Interviewer: The target is a secretion system C-terminal sorting domain-containing protein from Cecembia lonarensis: MVYQDGSNLLSSIVAIKVLERPEPIITLGYVLKENQNSHLNSVQLDVNFKHLKTPVQQVAFYVNDVFLGSSNSFPFTYIWDYVLPGSYRVKAIATDDFGGELVSDYIMVEIDQPNATQEEQGPLLINYSIGPNPTLDYLNLLFDSLESGWDIEVDIIGMSGDQAESYRTIMIGNEVTLDLGHLRPGSYLIYLKGSQKQFPVKRFVKR

The starting design is a 76-residue minibinder: QELTEEQRELLREFIEALLNEARRQGVDFSRREIRAIRRFARALVRDDTVSRERKRRIFRSNIALIIAGKRQAQQQ

Here is the predicted structure of the unmutated complex.
Amino acid sequence: MVYQDGSNLLSSIVAIKVLERPEPIITLGYVLKENQNSHLNSVQLDVNFKHLKTPVQQVAFYVNDVFLGSSNSFPFTYIWDYVLPGSYRVKAIATDDFGGELVSDYIMVEIDQPNATQEEQGPLLINYSIGPNPTLDYLNLLFDSLESGWDIEVDIIGMSGDQAESYRTIMIGNEVTLDLGHLRPGSYLIYLKGSQKQFPVKRFVKR
Amino acid sequence: QELTEEQRELLREFIEALLNEARRQGVDFSRREIRAIRRFARALVRDDTVSRERKRRIFRSNIALIIAGKRQAQQQ
Repeated sequence: MVYQDGSNLLSSIVAIKVLERPEPIITLGYVLKENQNSHLNSVQLDVNFKHLKTPVQQVAFYVNDVFLGSSNSFPFTYIWDYVLPGSYRVKAIATDDFGGELVSDYIMVEIDQPNATQEEQGPLLINYSIGPNPTLDYLNLLFDSLESGWDIEVDIIGMSGDQAESYRTIMIGNEVTLDLGHLRPGSYLIYLKGSQKQFPVKRFVKR
Repeated sequence: QELTEEQRELLREFIEALLNEARRQGVDFSRREIRAIRRFARALVRDDTVSRERKRRIFRSNIALIIAGKRQAQQQ
């Protein structure tokens, strides 16, 4: 029995949802490793895939757009060993047997200097002398051992607590000369800081 | 510690290679960068588990990668 005009004669609406196939994705990742003998860094490069349409045959890795190396078998891991400290842009390109390529986004890999050597050896103590003491305008620092080009931070602190000065300078030869003409007369302490260096604290009198 | 004579010569070879390639490619390294690279090279030459030929390959590869990065920064 056919029911009245509109309500029973409504055509069925069939909604068909067409599922889009996601595009293939390659994701590049890494793990930092330290060599226990040399304390140099290594980088394990890893890739993950989603929505592959064809099997991957090779993954090639590029650092700063220079070919680094490749892996030809699952899991396509590559060990980038003995890496110089620095900042690197890394990408991966996966290829199949049909000329297809899948390119990852760039990742940034930051490699810092290994610091284990500093703890095993301790800070290097560098002795120095100062003069003249008392001083008028200029104070000379004469260091017992040298490596030219070291950055040295010099803090001068008044023992009355009302003056503090900081200088940054590069040691040329074994000497540094400070212009202290602006300091008020009084007693002062000198604190020196250098990369991986320690220095004795010295005291002088400004006239 | 102290390097052997052979290690010292290899270290010198590495630093000369760095400076020559930097000049050829027109890139400049700061004193801080040179010191860091020398520290790396010293640690590499001391590693008795790595053959001399492999040490050369490692250092040459690292120079190429670092210089490529410096040149890309220049191109803006």

Where do they meet?

Designer: The binder's second and third helices cover a largely hydrophobic patch that includes target Leu40, Val63, Val66, Trp80, Tyr82 and Leu84. All structures and outcomes here are computed predictions, not laboratory measurements.

Interviewer: What comes of alanine in place of the binder's Arg31 and asparagine in place of Phe40?

Designer: The pair scores level with the start, which remains the working design. Asn40, on helix 2, loses the ring's contact with target Pro85 but hydrogen-bonds to the Val83 backbone. Ala31 meets target Tyr191 as the binder shifts.

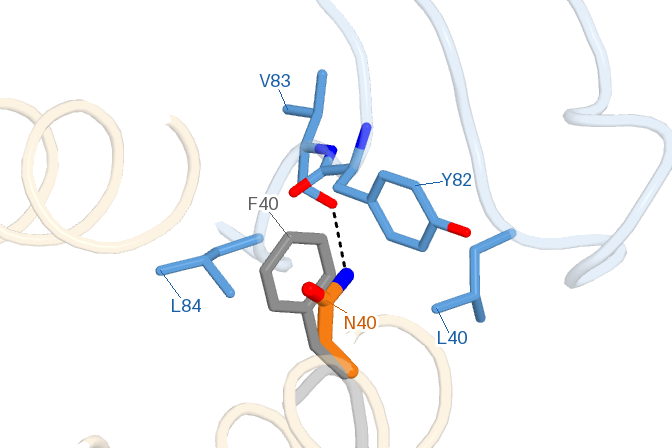
Asparagine in place of Phe40 by target Leu40, Tyr82, Val83 and Leu84, with old side chains gray, new ones orange and target residues blue. Dashes in these pictures mark polar contacts in a single prediction; only those that persist from model to model count as bonds in the text.

Interviewer: And arginine in place of Ser61, proline in place of Leu65 and valine in place of Ile66?

Designer: These helix 3 replacements are predicted to boost binding and are carried forward. Unlike serine, the long Arg61 reaches target Leu68 and hydrogen-bonds to Tyr78. Pro65 and Val66 keep their predecessors' contacts, so arginine is the likeliest contributor, though it isn't tested alone.

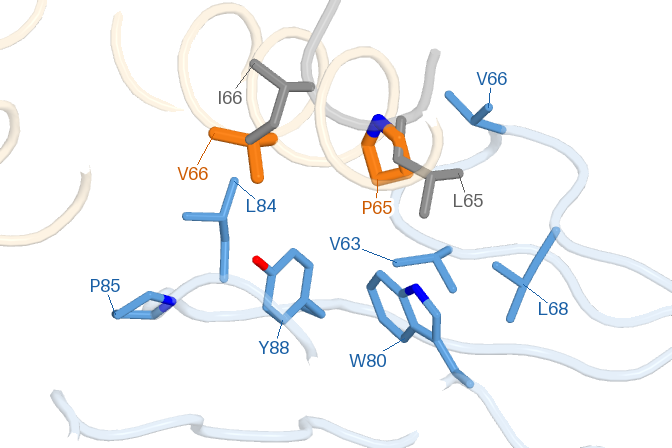
Proline in place of Leu65 and valine in place of Ile66, near target Val63, Val66, Trp80, Leu84 and Tyr88.

Interviewer: What about threonine in place of Arg35, glutamate in place of Arg54 and leucine in place of Ala64?

Designer: That scores below the working design. Reversing the charge at binder position 54 removes a salt bridge to target Asp81, a plausible cost. Thr35 and Leu64 only graze the target, and Arg61 loses its hydrogen bond.

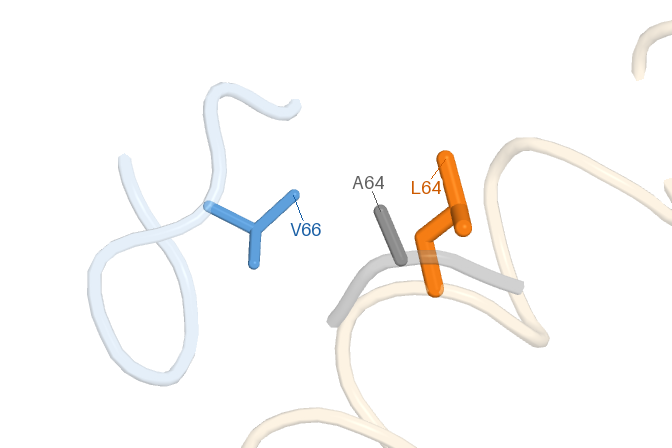
Leucine in place of Ala64, beside target Val66.

Interviewer: Leucine in place of both Arg39 and Val66?

Designer: Predicted binding diminishes sharply, so neither stays. Leucine cannot make Arg39's hydrogen bond to target Gln113. In the altered pose, Leu66 keeps target Tyr88 but loses Leu84, and the binder's Pro65 leaves target Trp80.

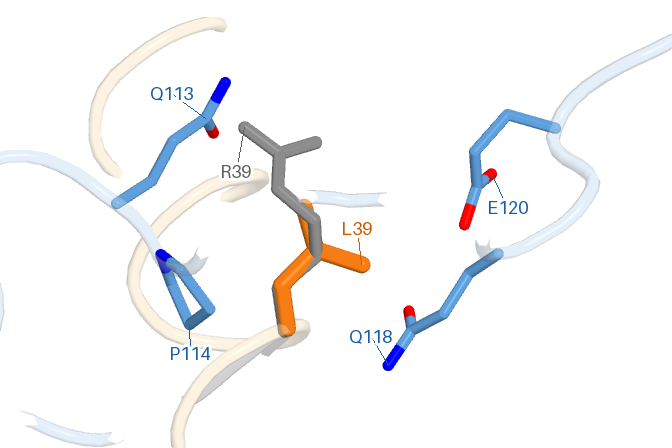
Leucine in place of Arg39, near target Gln113, Pro114 and Glu120.

Interviewer: How about tyrosine in place of Ile37 and proline in place of Ala68?

Designer: This step scores far below the working design. Tyr37 rests on target Pro85, whereas isoleucine touched Leu84. Pro68 only brushes the target, as alanine did, but may distort helix 3, where Asn62 loses its hydrogen bond to the backbone of target Leu84.

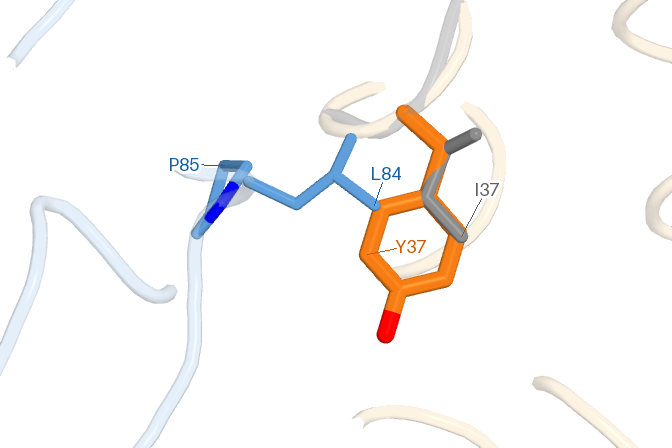
Tyrosine in place of Ile37, by target Leu84 and Pro85.

Interviewer: And tyrosine in place of Leu44, with leucine in place of Pro65?

Designer: Together they are predicted to boost binding, and both enter the working design. Each keeps the same target partners: Leu40 and Tyr82 for Tyr44, and Val63, Val66 and Trp80 for Leu65. The binder resettles, and its Asp47 regains a hydrogen bond to target Tyr82. Leucine may suit the helix better, and the ring may cover the patch more fully.

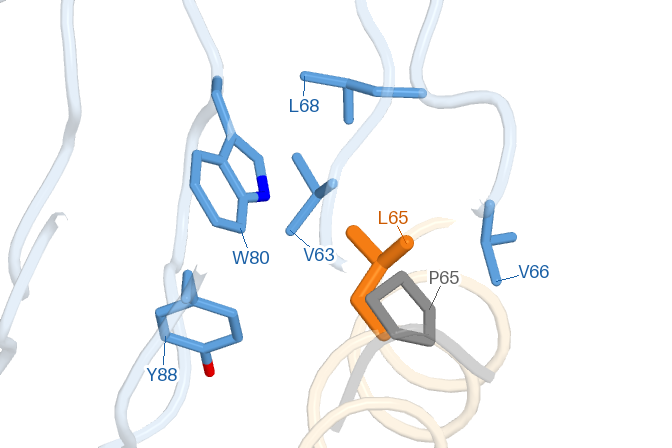
Leucine in place of Pro65, among target Val63, Val66 and Trp80.

Interviewer: What happens with leucine in place of Arg31, glutamate in place of Phe40 and lysine in place of Leu65?

Designer: Binding is predicted to diminish greatly. Leu31 loses target Tyr191, and Glu40 loses Tyr82, Val83 and Leu84. Lys65 retains leucine's contacts, but it and Glu40 bring charges onto hydrophobic surface, where shedding water is probably costly.

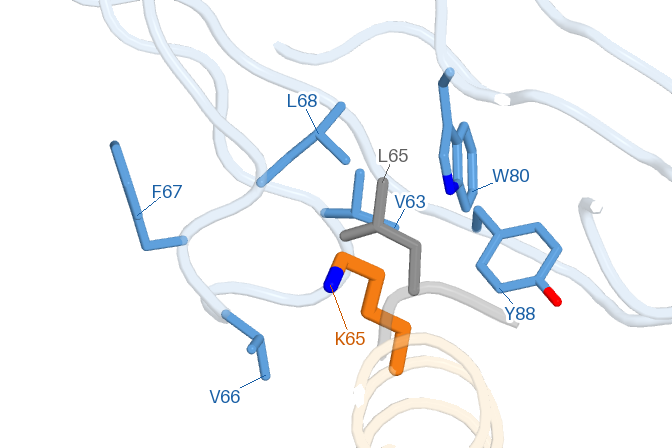
Lysine in place of Leu65, among target Val63, Val66, Leu68 and Trp80.

Interviewer: Tyrosine in place of both Phe29 and Phe40?

Designer: The score is about unchanged, so the working design stands. Tyr29, in a loop, makes no lasting contact. Tyr40 moves toward target Ile111 and Asp112, while the binder's Tyr44 picks up target Val83, perhaps compensating.

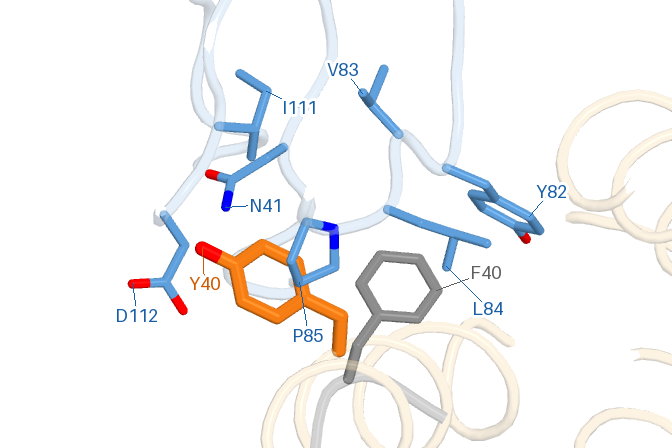
Tyrosine in place of Phe40, near target Pro85, Ile111 and Asp112.

Interviewer: What about alanine in place of Ile34, phenylalanine in place of Arg38 and serine in place of Ala68?

Designer: They score below the working design and are dropped. Ala34 and Phe38 newly meet the target around Leu146, and Ser68 hydrogen-bonds to the backbone of target Asn64. These added contacts don't explain the decline.

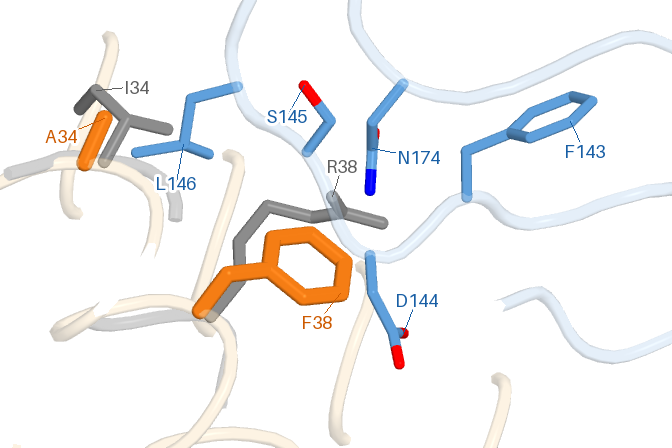
Phenylalanine in place of Arg38 and alanine in place of Ile34, near target Asp144, Ser145 and Leu146.

Interviewer: And methionine in place of Ile15, phenylalanine in place of Tyr44 and leucine in place of Val50?

Designer: This combination is predicted to diminish binding. Position 15 stays clear of the target, and the other two keep their partners. The binder shifts, though, losing hydrogen bonds from Arg61 to target Tyr78 and from Asn62 to the backbone of target Asp81. The missing hydroxyl can't be singled out.

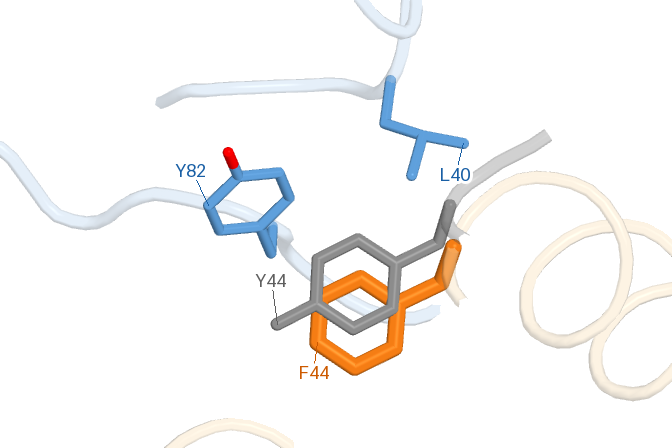
Phenylalanine in place of Tyr44, beside target Leu40 and Tyr82.

Interviewer: Valine in place of Arg23, with tyrosine in place of Phe29?

Designer: Predicted binding holds steady, and neither is kept. Valine removes a positive charge near target Arg203, and Tyr29 forms a backbone hydrogen bond with target Val201, but these peripheral changes seem to matter little.

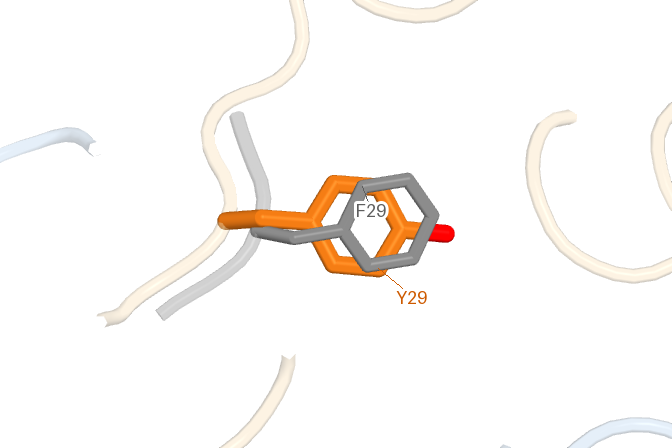
Tyrosine in place of Phe29, with no target residue close enough to draw.

Interviewer: What about phenylalanine in place of Leu11, alanine in place of Leu19 and leucine in place of Val66?

Designer: This scores above the working design and succeeds it. On helix 1, Phe11 gains a hydrophobic contact with target Leu142, while Ala19 gives up Met159 and Leu189. In the new orientation, the binder's Glu2 forms a salt bridge with target Lys202. Leu66 reaches target Leu84 as well as Tyr88, unlike in the earlier step, so its fit appears to depend on context.

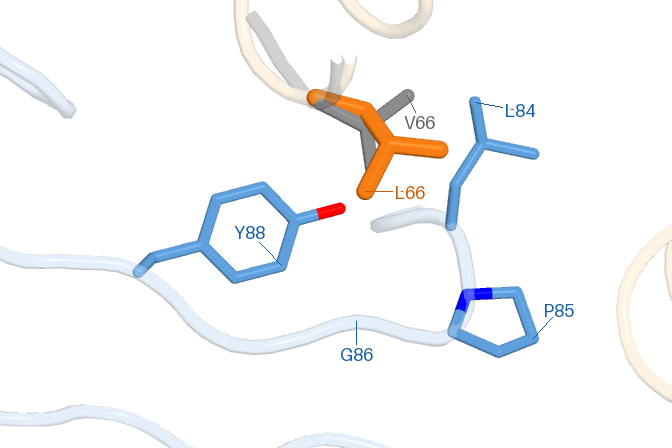
Leucine in place of Val66, by target Leu84 and Tyr88.

Interviewer: And lysine in place of Glu2, alanine in place of Asp47 and glutamine in place of Asn62?

Designer: That scores far below the working design, with no reliable binding arrangement, so only the old contacts offer clues. Lysine could repel target Lys202, and alanine cannot hydrogen-bond to target Tyr82. Glutamine may be too long to reproduce Asn62's bonds to target Trp80 and the backbone of Asp81 and Tyr82.

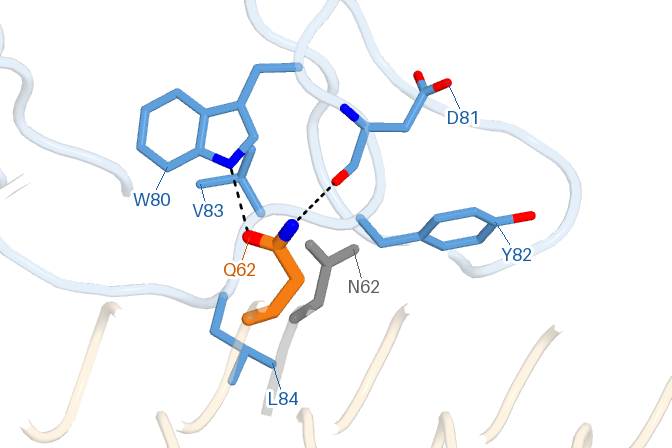
Glutamine in place of Asn62, with target Trp80 through Leu84.

Interviewer: Phenylalanine in place of Arg46 and leucine in place of Ile63?

Designer: The score hardly moves, and the working design stays. Position 46 has no stable contact either way, and Leu63 lies against target Leu84 as isoleucine does.

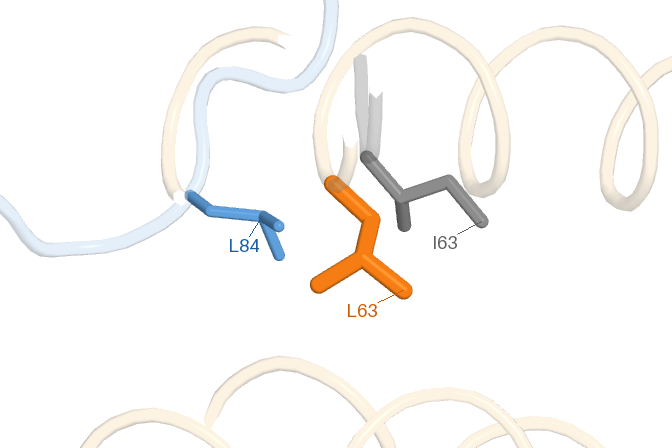
Leucine in place of Ile63, beside target Leu84.

Interviewer: What about tyrosine in place of Glu2, histidine in place of Phe40 and valine in place of Ile63?

Designer: They score on a par with the working design and are not adopted. His40 keeps most of phenylalanine's contacts, and Val63 still touches target Leu84. Tyr2 forfeits the salt bridge to target Lys202, suggesting that it is dispensable.

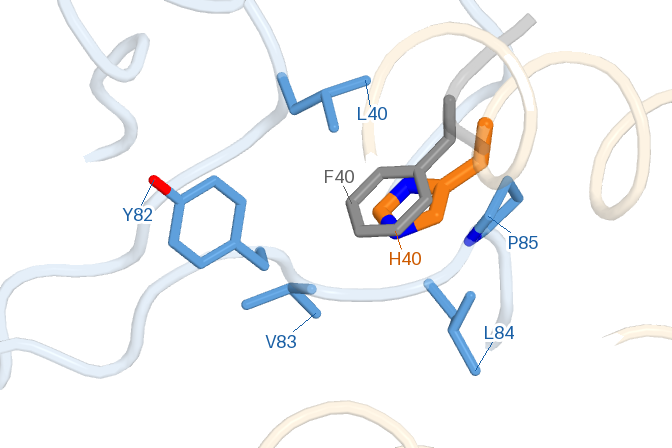
Histidine in place of Phe40, by target Leu40, Tyr82, Leu84 and Pro85.

Interviewer: Which design comes out best?

Designer: The one with Phe11, Ala19, Tyr44, Arg61 and Leu66, which scores far above the start and has a confidently predicted interface: QELTEEQRELFREFIEALANEARRQGVDFSRREIRAIRRFARAYVRDDTVSRERKRRIFRRNIALLIAGKRQAQQQ

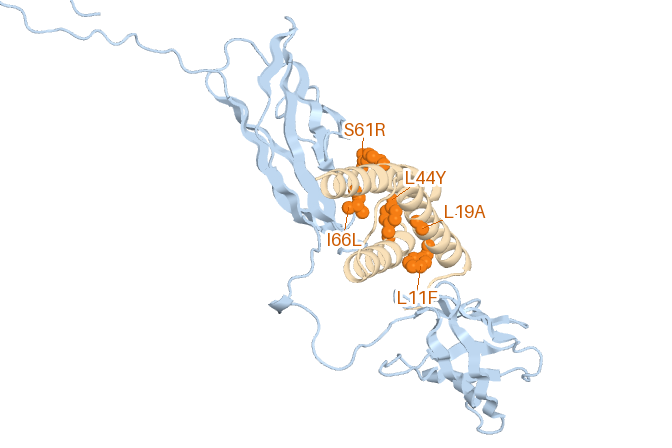
The final complex, with the target pale blue, the binder pale orange and side chains that differ from the start as orange spheres.

Interviewer: So what does this target want from a binder?

Designer: The predictions favor hydrophobic cover from helices 2 and 3: Phe40 and Tyr44 over target Leu40 and Tyr82, Leu65 against Val63, Val66 and Trp80, and aliphatic residues at binder positions 63 and 66 against Leu84. Position 40 appears to tolerate several uncharged side chains, and helix 1 extends the cover with Phe11 against target Leu142.

They also favor polar partners for the target's aromatic residues: Asp47 for Tyr82, Arg61 for Tyr78, and Asn62 for Trp80 and the neighboring backbone. They disfavor combinations that put charges at binder positions 40 and 65, reverse Arg54's charge, introduce proline at 68, or replace Asp47 and Asn62 together. Because the replacements come in groups, each preference remains an inference.